Scientist: Let's start with the target. It is a TNase-like domain-containing protein from Bacteroidota, and the sequence I have may be only one domain of it. The binder is a 72-residue minibinder.

Target sequence: MMLRLLFIIFLNLSWIPATVSSYPDQLSGKVIGIVDGDTIDILYEGKALRIRLEHIDCPEIRKQQPYGTAAKKFSADLCFGKIVRILHKNELDRNKRLIGEVIVPGGRSLNKELVKAGLAWHFTRYSKSEVYSSLEKAARKAGVGLWKEPHPVAPWNWRKPALK

Starting binder sequence: DDDDDEYEFLNEEALPLLREIYYKAGFDLSPKVAAEKAMEKNKGDKDVRKSLEEYAKADDDDDDDDDDYYYQ

A model of the two together, with the target as the first chain:
């Protein structure tokens, strides 16, 4: 009556424990590149490690979305050339970017500061965070940054080819 | 092969050049254009130039895929 479980054990050896532990829980590095408002590069073990900021989506700089350049400058002002800490869950996106929250010297979250400044959206397709929802609502109510616009367009709508 | 070159393009002597370019010429510059402008200011330091050349290759348009950044 106890032999039914042997099948399960041998299949588990083929699964992927290595995908879970790529980076340490205590991850820090100097910011050596600002790709755009929600994407930075840190120096880690002599290499560029690209960080995609969790929970948020900044205006699209490559498609000339308004506030894209402002978001990039804001991120650079807070972190370029500084040592930051990355809060992460070892989740990579399909472009091998580490998804995380960037903590700048002094303890502020770059991710949250971008939303508070009206320079990023809460990325609701991938994030159910009520903290980020509340930060966006507050920025909208205060009319800061991109929320000064009468008809703001989300970056995920801006990226779509018009009417293809 | 490109992995070994990644170690060198990130040397800290290139960072002040990139920072100067972004703050003087604008943050709307791509990594490629910013690195090219920084290389024009480099006075023949071969390691700094190599570092900037490798940084310029990092000009992928990963942002087109932000809608799909969550995996597994």

What does the site look like?

Colleague: It is a mostly stranded surface with a greasy middle and a charged rim. The target's I32, I34, V35, L43 and F80 offer oily contact. Around them sit many basic residues, including K30, K47, R50, K72, K73, R94, R97 and R159, with a few acids such as D41 and D77. The starting binder lays helix 1 over I32 and F80, while its acidic, tyrosine-rich tail runs past the arginines. All of this, the structures as well as the changes in binding, comes from computation and not from experiment.

Scientist: The first candidate carries L15->R/D64->Q, one mutation in helix 1 and one in the tail loop. How does it compare with the parent sequence?

Colleague: The predicted effect is negative, so the parent stays. In the parent, the binder's L15 rests against the target's I32 and F80, while D64 only comes near R62. With both mutations, no reliable placement on the target is predicted. A likely reason is that R15 brings a charge to an oily patch that already has K30 beside it. The two changes came together, so the share of each is unknown.

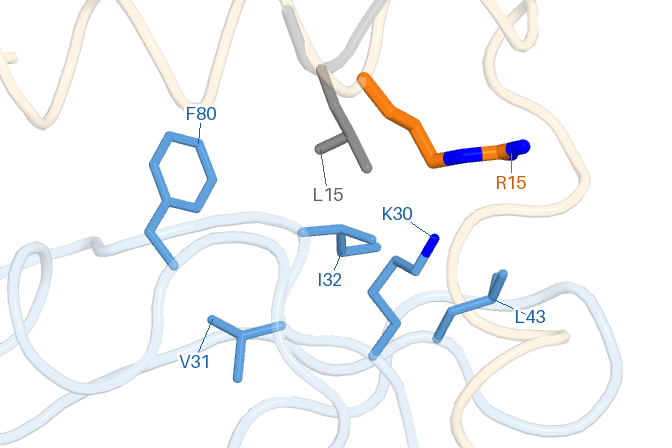
Close-up of L15->R laid onto the earlier pose, with the old side chain in gray, the new one in orange and target residues, including K30, I32 and F80, in blue. In every panel, a dashed line is a polar contact in that particular model; the text follows the consensus of the predictions, so the two can differ.

Scientist: Next is Y23->A/D63->E, again helix 1 plus the tail loop. What happens?

Colleague: This one is predicted to be negative too, and the parent is kept. The binder's Y23 hydrogen-bonds to the target's D77, and D63 forms a salt bridge with R97. The candidate has no dependable predicted interface. A23 has no polar group to replace the tyrosine's hydrogen bond, which may contribute, but D63->E could also be responsible.

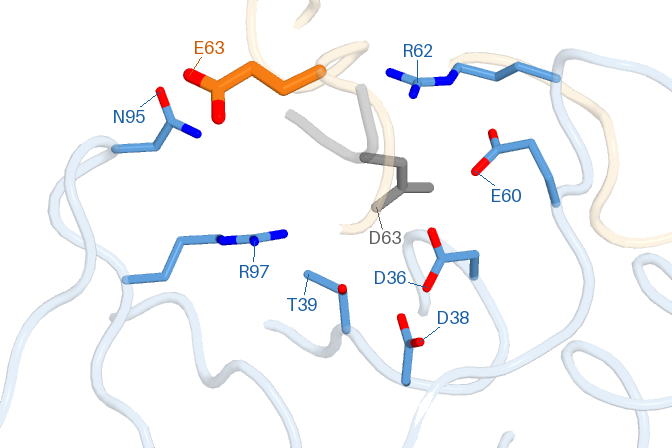
Close-up of D63->E laid onto the earlier pose, with target residues including R62, N95 and R97.

Scientist: Then take D63->E by itself. Does it matter alone?

Colleague: It does: the predicted effect is negative, and the parent sequence remains. D63 pairs with the target's R97, and E63 has the same charge, yet the predicted placement is lost. Charge alone therefore can't be the explanation. The extra length of glutamate may be poorly tolerated, though the contacts don't show it. Since this mutation is harmful alone, the previous pair says little about Y23->A.

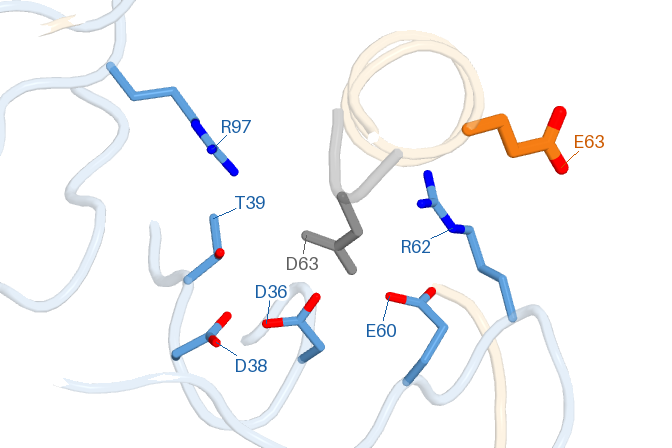
Close-up of D63->E alone laid onto the earlier pose, with target residues including D36, R62 and R97.

Scientist: Position 15 returns in L15->V/V33->E, with V33 in helix 2. What is the outcome?

Colleague: The predicted effect is positive, and this candidate becomes the new parent sequence. L15 touched the target's I32 and F80; V15 touches K30 and I32. Position 33 has no steady contact with the target before or after. The binder also shifts: the side chain of Y22 now hydrogen-bonds to the backbone of I34, and P31 reaches G33 and I34, while Y23 loses D77 and F27 loses K72. A smaller oily residue at 15 may let the helix settle differently, but the pair was never separated, so neither mutation can claim the gain.

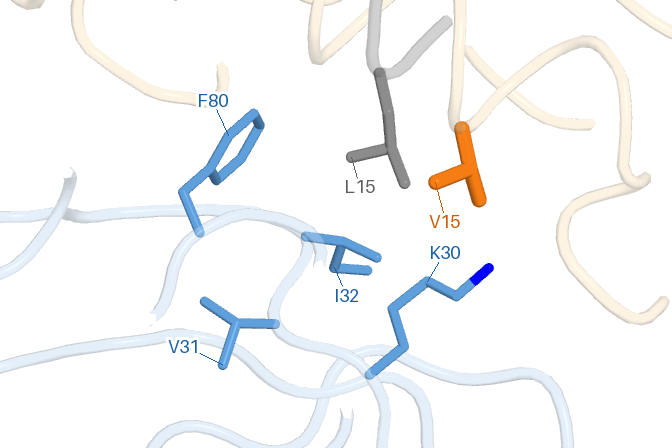
Close-up of L15->V, with the target's K30, V31, I32 and F80.

Scientist: On that new parent, what about Y23->K/A58->F, in helices 1 and 3?

Colleague: The predicted effect is strongly negative, and the parent is unchanged. Y23 has no lasting contact in this parent, and A58 only just approaches the target's A48. The candidate gives no trustworthy interface. The contacts don't explain so large a loss, and this pair alone can't say which mutation causes it.

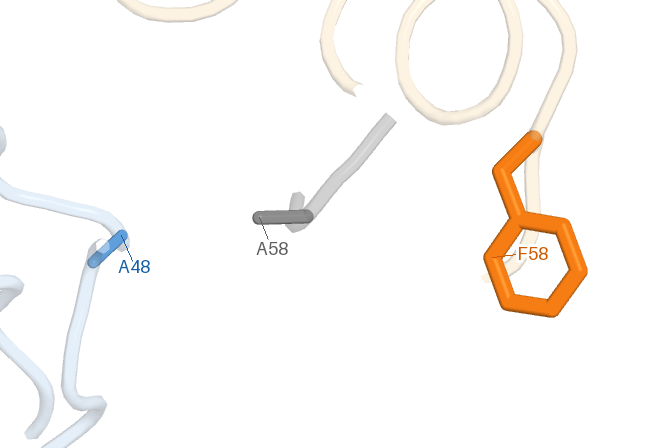
Close-up of A58->F laid onto the earlier pose, with the target's A48.

Scientist: And Y7->H/Y71->W, one mutation near each end of the binder?

Colleague: Strongly negative, by prediction, so nothing is carried forward. Y7 makes no steady contact with the target, and Y71 lies against Y126. W71 is still aromatic, so a simple loss of ring contact doesn't account for the result. The cause stays open, as does the share of each mutation.

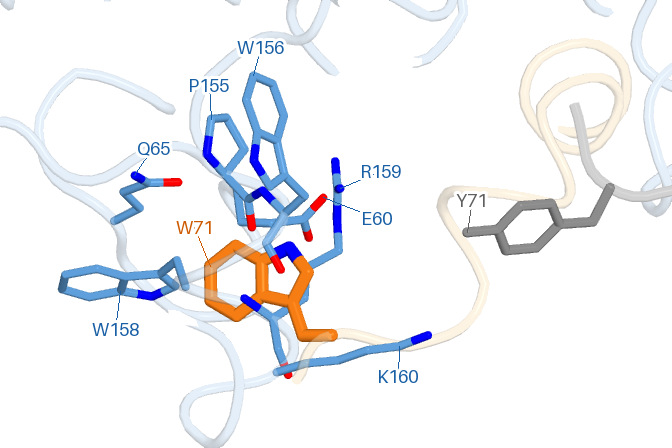
Close-up of Y71->W laid onto the earlier pose, with target residues including W156, W158 and R159.

Scientist: R19->L is a single mutation in helix 1. Does trading charge for grease help?

Colleague: No, the predicted effect is negative, and the parent stays. R19 lies along the target's F80 and its side chain hydrogen-bonds to that residue's backbone. L19 still covers F80 and adds I32, but leucine's side chain can't hydrogen-bond, which is a plausible cost. Elsewhere V15 gains L43, Y22 gains G33 and Y55 gains D41, while L10 loses I32 and L43 and Y22 loses its hydrogen bond to I34's backbone. More oily contact doesn't rescue it.

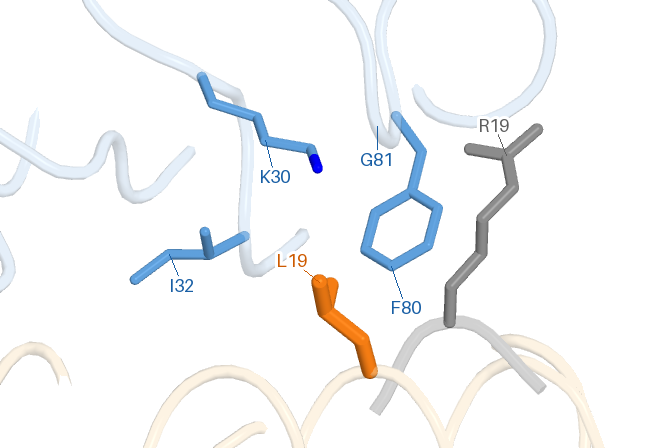
Close-up of R19->L, with the target's K30, I32, F80 and G81.

Scientist: What about S30->Q/P31->L, where the loop meets helix 2?

Colleague: The predicted effect is strongly negative, and the parent sequence holds. S30 merely grazes the target's K72, whereas P31 sits against G33, I34 and V35. The changed binder has no reliable predicted pose. L31 is oily as well, so polarity isn't the issue there; both new side chains are bulkier, which may disturb a close fit. The two effects can't be told apart.

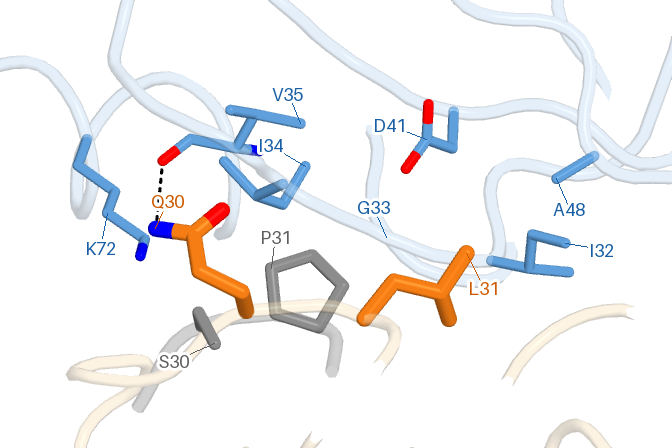
Close-up of S30->Q and P31->L, with target residues including G33, I34, V35 and K72.

Scientist: Y7->Q tests the N-terminal loop alone. Is that position free to change?

Colleague: Apparently not: the predicted effect is strongly negative, and the parent is retained. Y7 has no steady contact with the target, yet replacing it leaves no dependable interface. Glutamine lacks the aromatic ring, which might matter within the binder itself, but the contacts don't explain the loss.

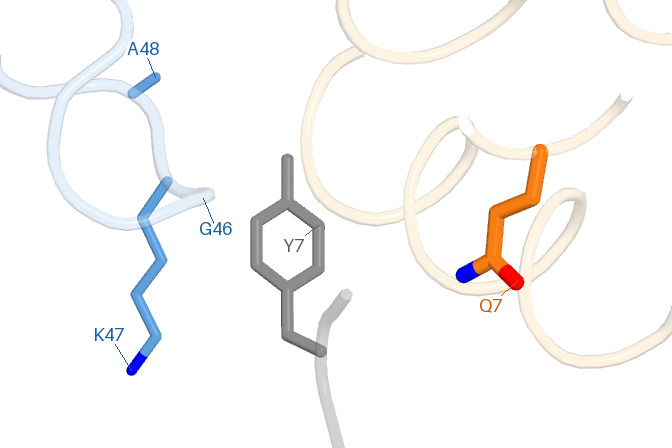
Close-up of Y7->Q laid onto the earlier pose, with the target's G46, K47 and A48.

Scientist: R19->L comes back with a partner in R19->L/D59->W, the second in helix 3. How does that do?

Colleague: Its predicted effect is strongly negative, so the parent remains. R19 has the contacts with F80 described before. D59 forms a salt bridge with the target's R50, although the acid D41 is also close. Tryptophan can't keep that salt bridge, a probable part of the loss. R19->L is already unfavorable alone, so D59->W can't take all the blame.

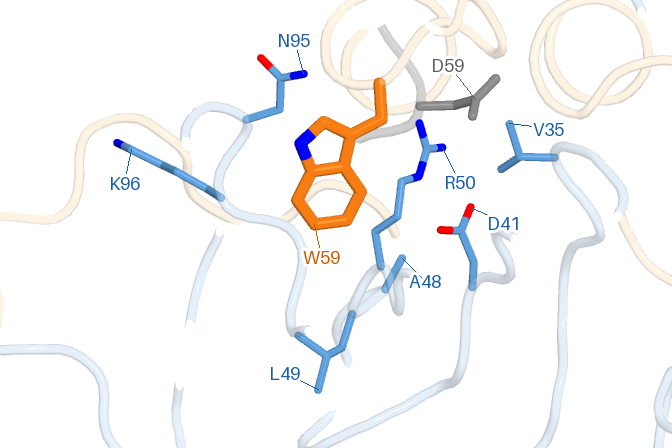
Close-up of D59->W, with target residues including D41, A48 and R50.

Scientist: Now D66->S, a single mutation in the acidic tail. What does it do?

Colleague: It is predicted to be strongly negative, and the parent sequence stays. D66 bridges the target's R97 and R159, despite the acids D36, D38, D57 and E60 nearby. Serine is neutral and can't form those salt bridges, which probably outweighs any relief from the neighboring acids. No firm placement is predicted for the candidate.

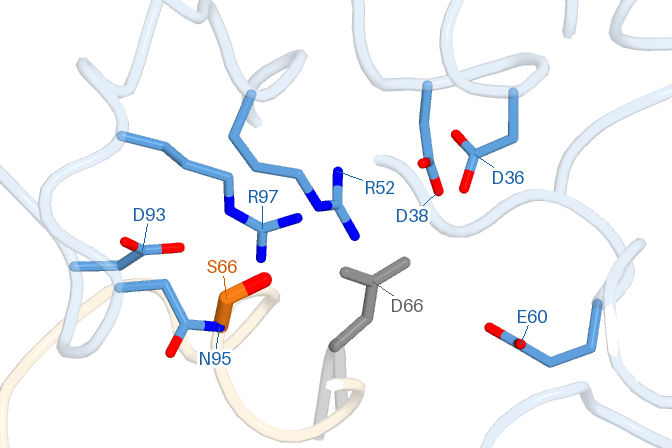
Close-up of D66->S laid onto the earlier pose, with target residues including D36, D38, E60 and R97.

Scientist: And D64->N/D66->G, two mutations in the same stretch?

Colleague: The outcome is again strongly negative by prediction, with no change of parent. D64 pairs with the target's R62, and D66 with R97 and R159. Both replacements are uncharged, so losing those salt bridges is the likely trouble. D66->S already shows that position to be sensitive; what D64->N adds is unclear.

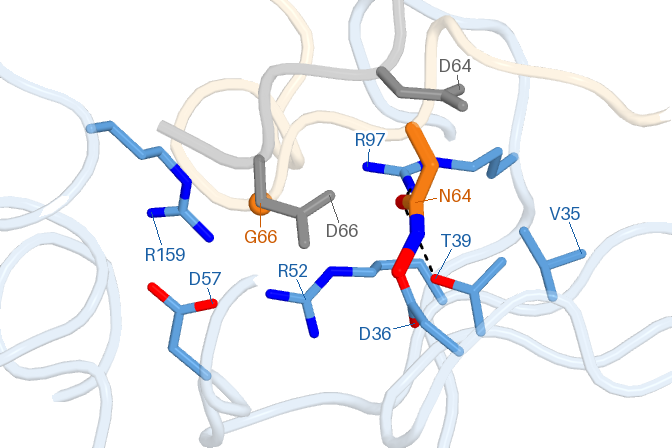
Close-up of D64->N and D66->G, with target residues including D57, R97 and R159.

Scientist: D28->Y/S30->K changes the loop between helices 1 and 2. Does this candidate gain anything?

Colleague: No. The predicted effect is strongly negative, and the parent is kept. D28 lies at the edge of contact with the target's T69, and S30 is similarly marginal beside K72. A lysine at 30 would put like charge near K72, a reasonable suspect, but D28->Y came with it and may contribute. Together they leave no credible interface.

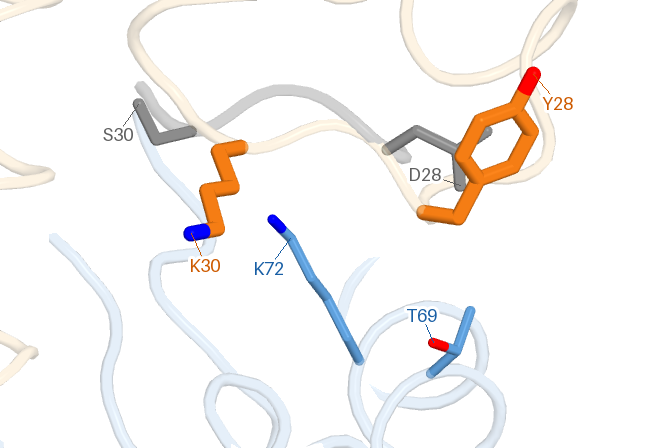
Close-up of D28->Y and S30->K, with the target's T69 and K72.

Scientist: Next, D63->E/D68->W, both in the tail.

Colleague: The predicted effect is strongly negative, and the parent sequence is unchanged. In this parent, D63 lies against the target's N95 and D68 forms a salt bridge with R94. W68 is neutral, so that salt bridge must go, which may explain part of the loss. D63->E was unfavorable alone on the starting design, so it may share the blame.

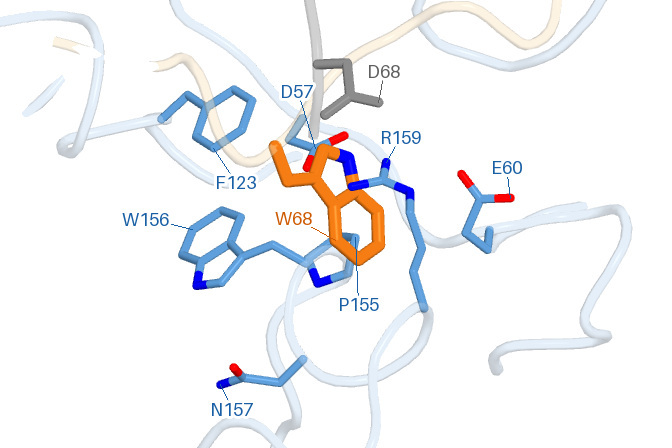
Close-up of D68->W laid onto the earlier pose, with target residues including F123, W156 and R159.

Scientist: E8->Q keeps the size and removes the charge. Is that tolerated?

Colleague: It isn't, by prediction: the effect is strongly negative, and the parent stays. E8 only skirts the target's G46, yet the change costs the whole predicted placement. Loss of the negative charge is the obvious chemical difference, but the contacts don't reveal why it should matter so much.

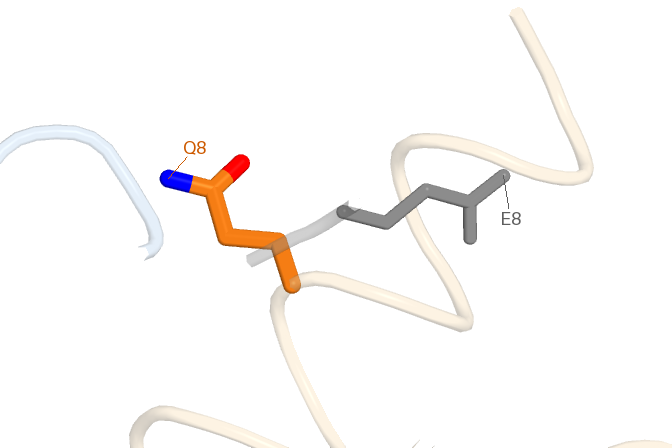
Close-up of E8->Q laid onto the earlier pose, where no target residue is near enough to be drawn.

Scientist: A58->F was tried earlier with Y23->K. What does it do alone?

Colleague: The predicted effect is strongly positive, and this candidate becomes the parent sequence. A58 hardly met the target's A48; F58 lies against both A48 and R50. The larger aromatic ring probably fills space that alanine left unused. The binder shifts as well: F9 trades its contact with G46 for I32 and L43 and forms a backbone-to-backbone hydrogen bond with G46, while L10 gives up I32 and L43. The earlier pair was built on the same parent, so its failure points to Y23->K, at least in that combination.

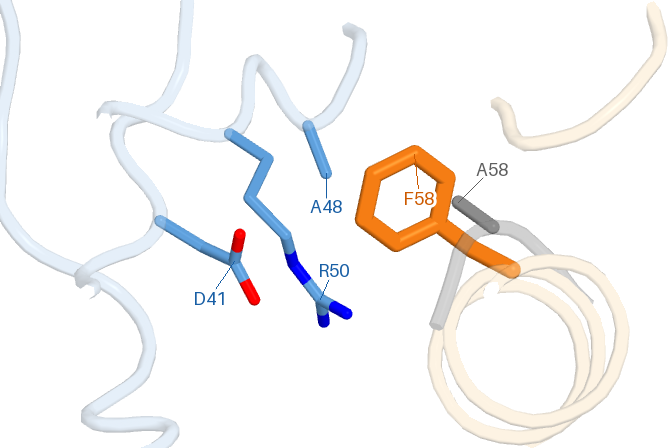
Close-up of A58->F, with the target's D41, A48 and R50.

Scientist: With F58 in place, does R19->L fare any differently?

Colleague: It fares worse still: the predicted effect is now strongly negative, and the parent holds. Both R19 and L19 touch the target's F80. With L19 the binder moves, so F9 loses I32 and L43, and E12 loses its salt bridge with K30. Y22 gains G33, and Y23 and F27 gain F80. Those new contacts seem not to repay the lost ones, though why this mutation triggers the shift is unclear.

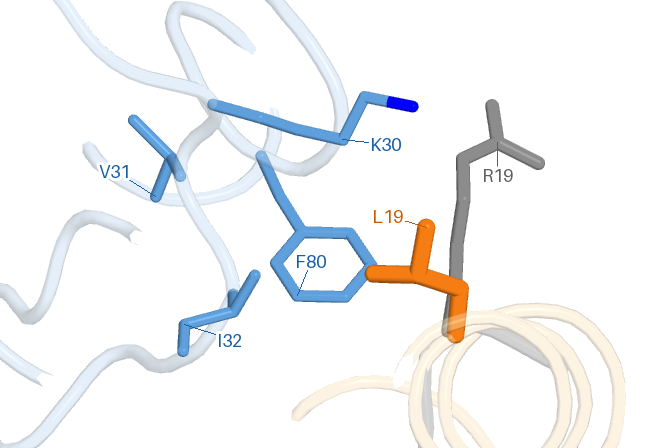
Close-up of R19->L, with the old binder laid onto the new pose and the target's K30, V31, I32 and F80.

Scientist: What about D5->V/Y22->F, in the N-terminal loop and helix 1?

Colleague: The predicted effect is strongly negative, so the parent remains. D5 has no steady contact, and Y22 lies against the target's K72 and F80. F22 keeps the ring and loses only the hydroxyl, while V5 loses a negative charge. Neither fact, nor the contacts, explains the collapse of the predicted interface, and the pair can't be divided.

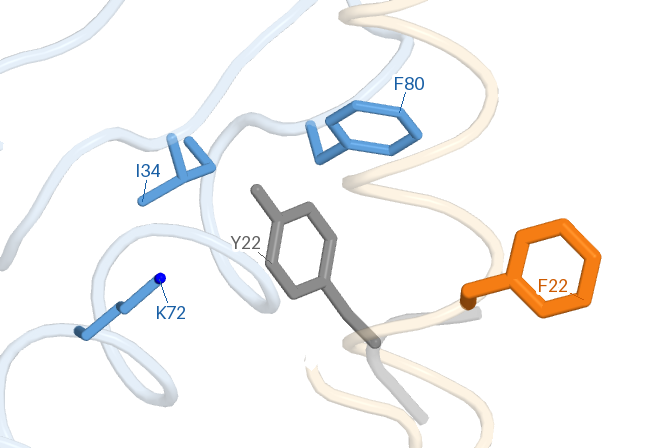
Close-up of Y22->F, with the target's I34, K72 and F80.

Scientist: And D64->G alone?

Colleague: The predicted effect is negative, and the parent sequence stays. D64 has no steady contact here, while G64 makes a backbone hydrogen bond to the target's R62. D28 also gains a hydrogen bond to T69, and Y70 gains F123. Against that, the side chain of Y23 loses its hydrogen bond to D77's backbone. Glycine removes a negative charge from a tail facing many basic residues, which may matter more than the added contacts.

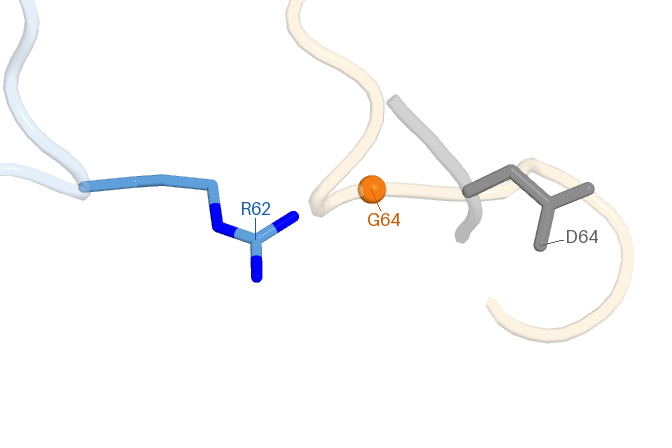
Close-up of D64->G, with the old binder laid onto the new pose and the target's R62.

Scientist: So which design is the best overall, and how does it differ from the start?

Colleague: It is the parent that gained A58->F, which also carries L15->V/V33->E. Against the starting design, the predicted effect is strongly positive.

Final binder sequence: DDDDDEYEFLNEEAVPLLREIYYKAGFDLSPKEAAEKAMEKNKGDKDVRKSLEEYAKFDDDDDDDDDDYYYQ

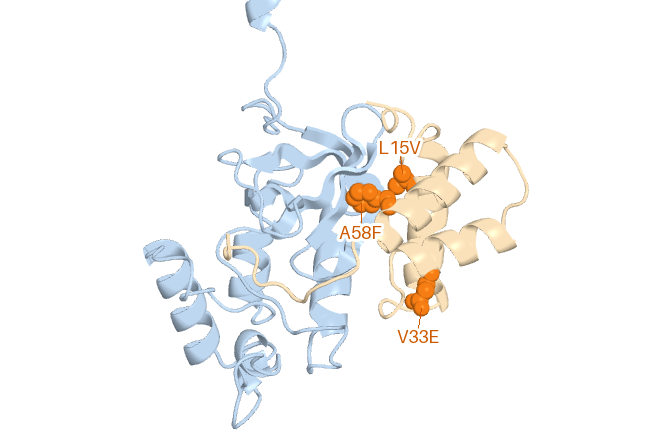
The whole final complex, with the target in pale blue, the binder in pale orange and the side chains that differ from the start as orange spheres.

Scientist: What does this target want from a binder?

Colleague: The predictions favor oily side chains over the middle of the site. In the final model, the binder's F9 meets the target's I32 and L43, V15 meets K30, I32 and F80, and F58 covers A48 and R50. F58 has the clearest support, because it was tested alone. Valine at 15 looks good, but it arrived with V33->E; arginine there looks poor, but it came with D64->Q.

Grease isn't wanted everywhere. R19 beside F80 is best kept, since leucine is unfavorable on both parents where it was tried alone. At the rim, the predictions favor acids facing the target's bases: E12 to K30, D59 and D62 to R50, D65 to R94 and D66 to K63. Losing the charge at 66 is strongly unfavorable, and D63 doesn't accept even glutamate. D64 is better left alone too, while the cases for D59 and D68 rest on pairs.

Aromatic residues complete the interface, with Y22 against K72 and F80, and Y70 against I99 and Y126. Avoid lysine at 23, and be wary of changing Y7 or E8, whose importance the contacts don't explain. The loop from D28 to P31 also looks sensitive, though it was only changed two residues at a time. Whether any of these designs really binds is still unknown.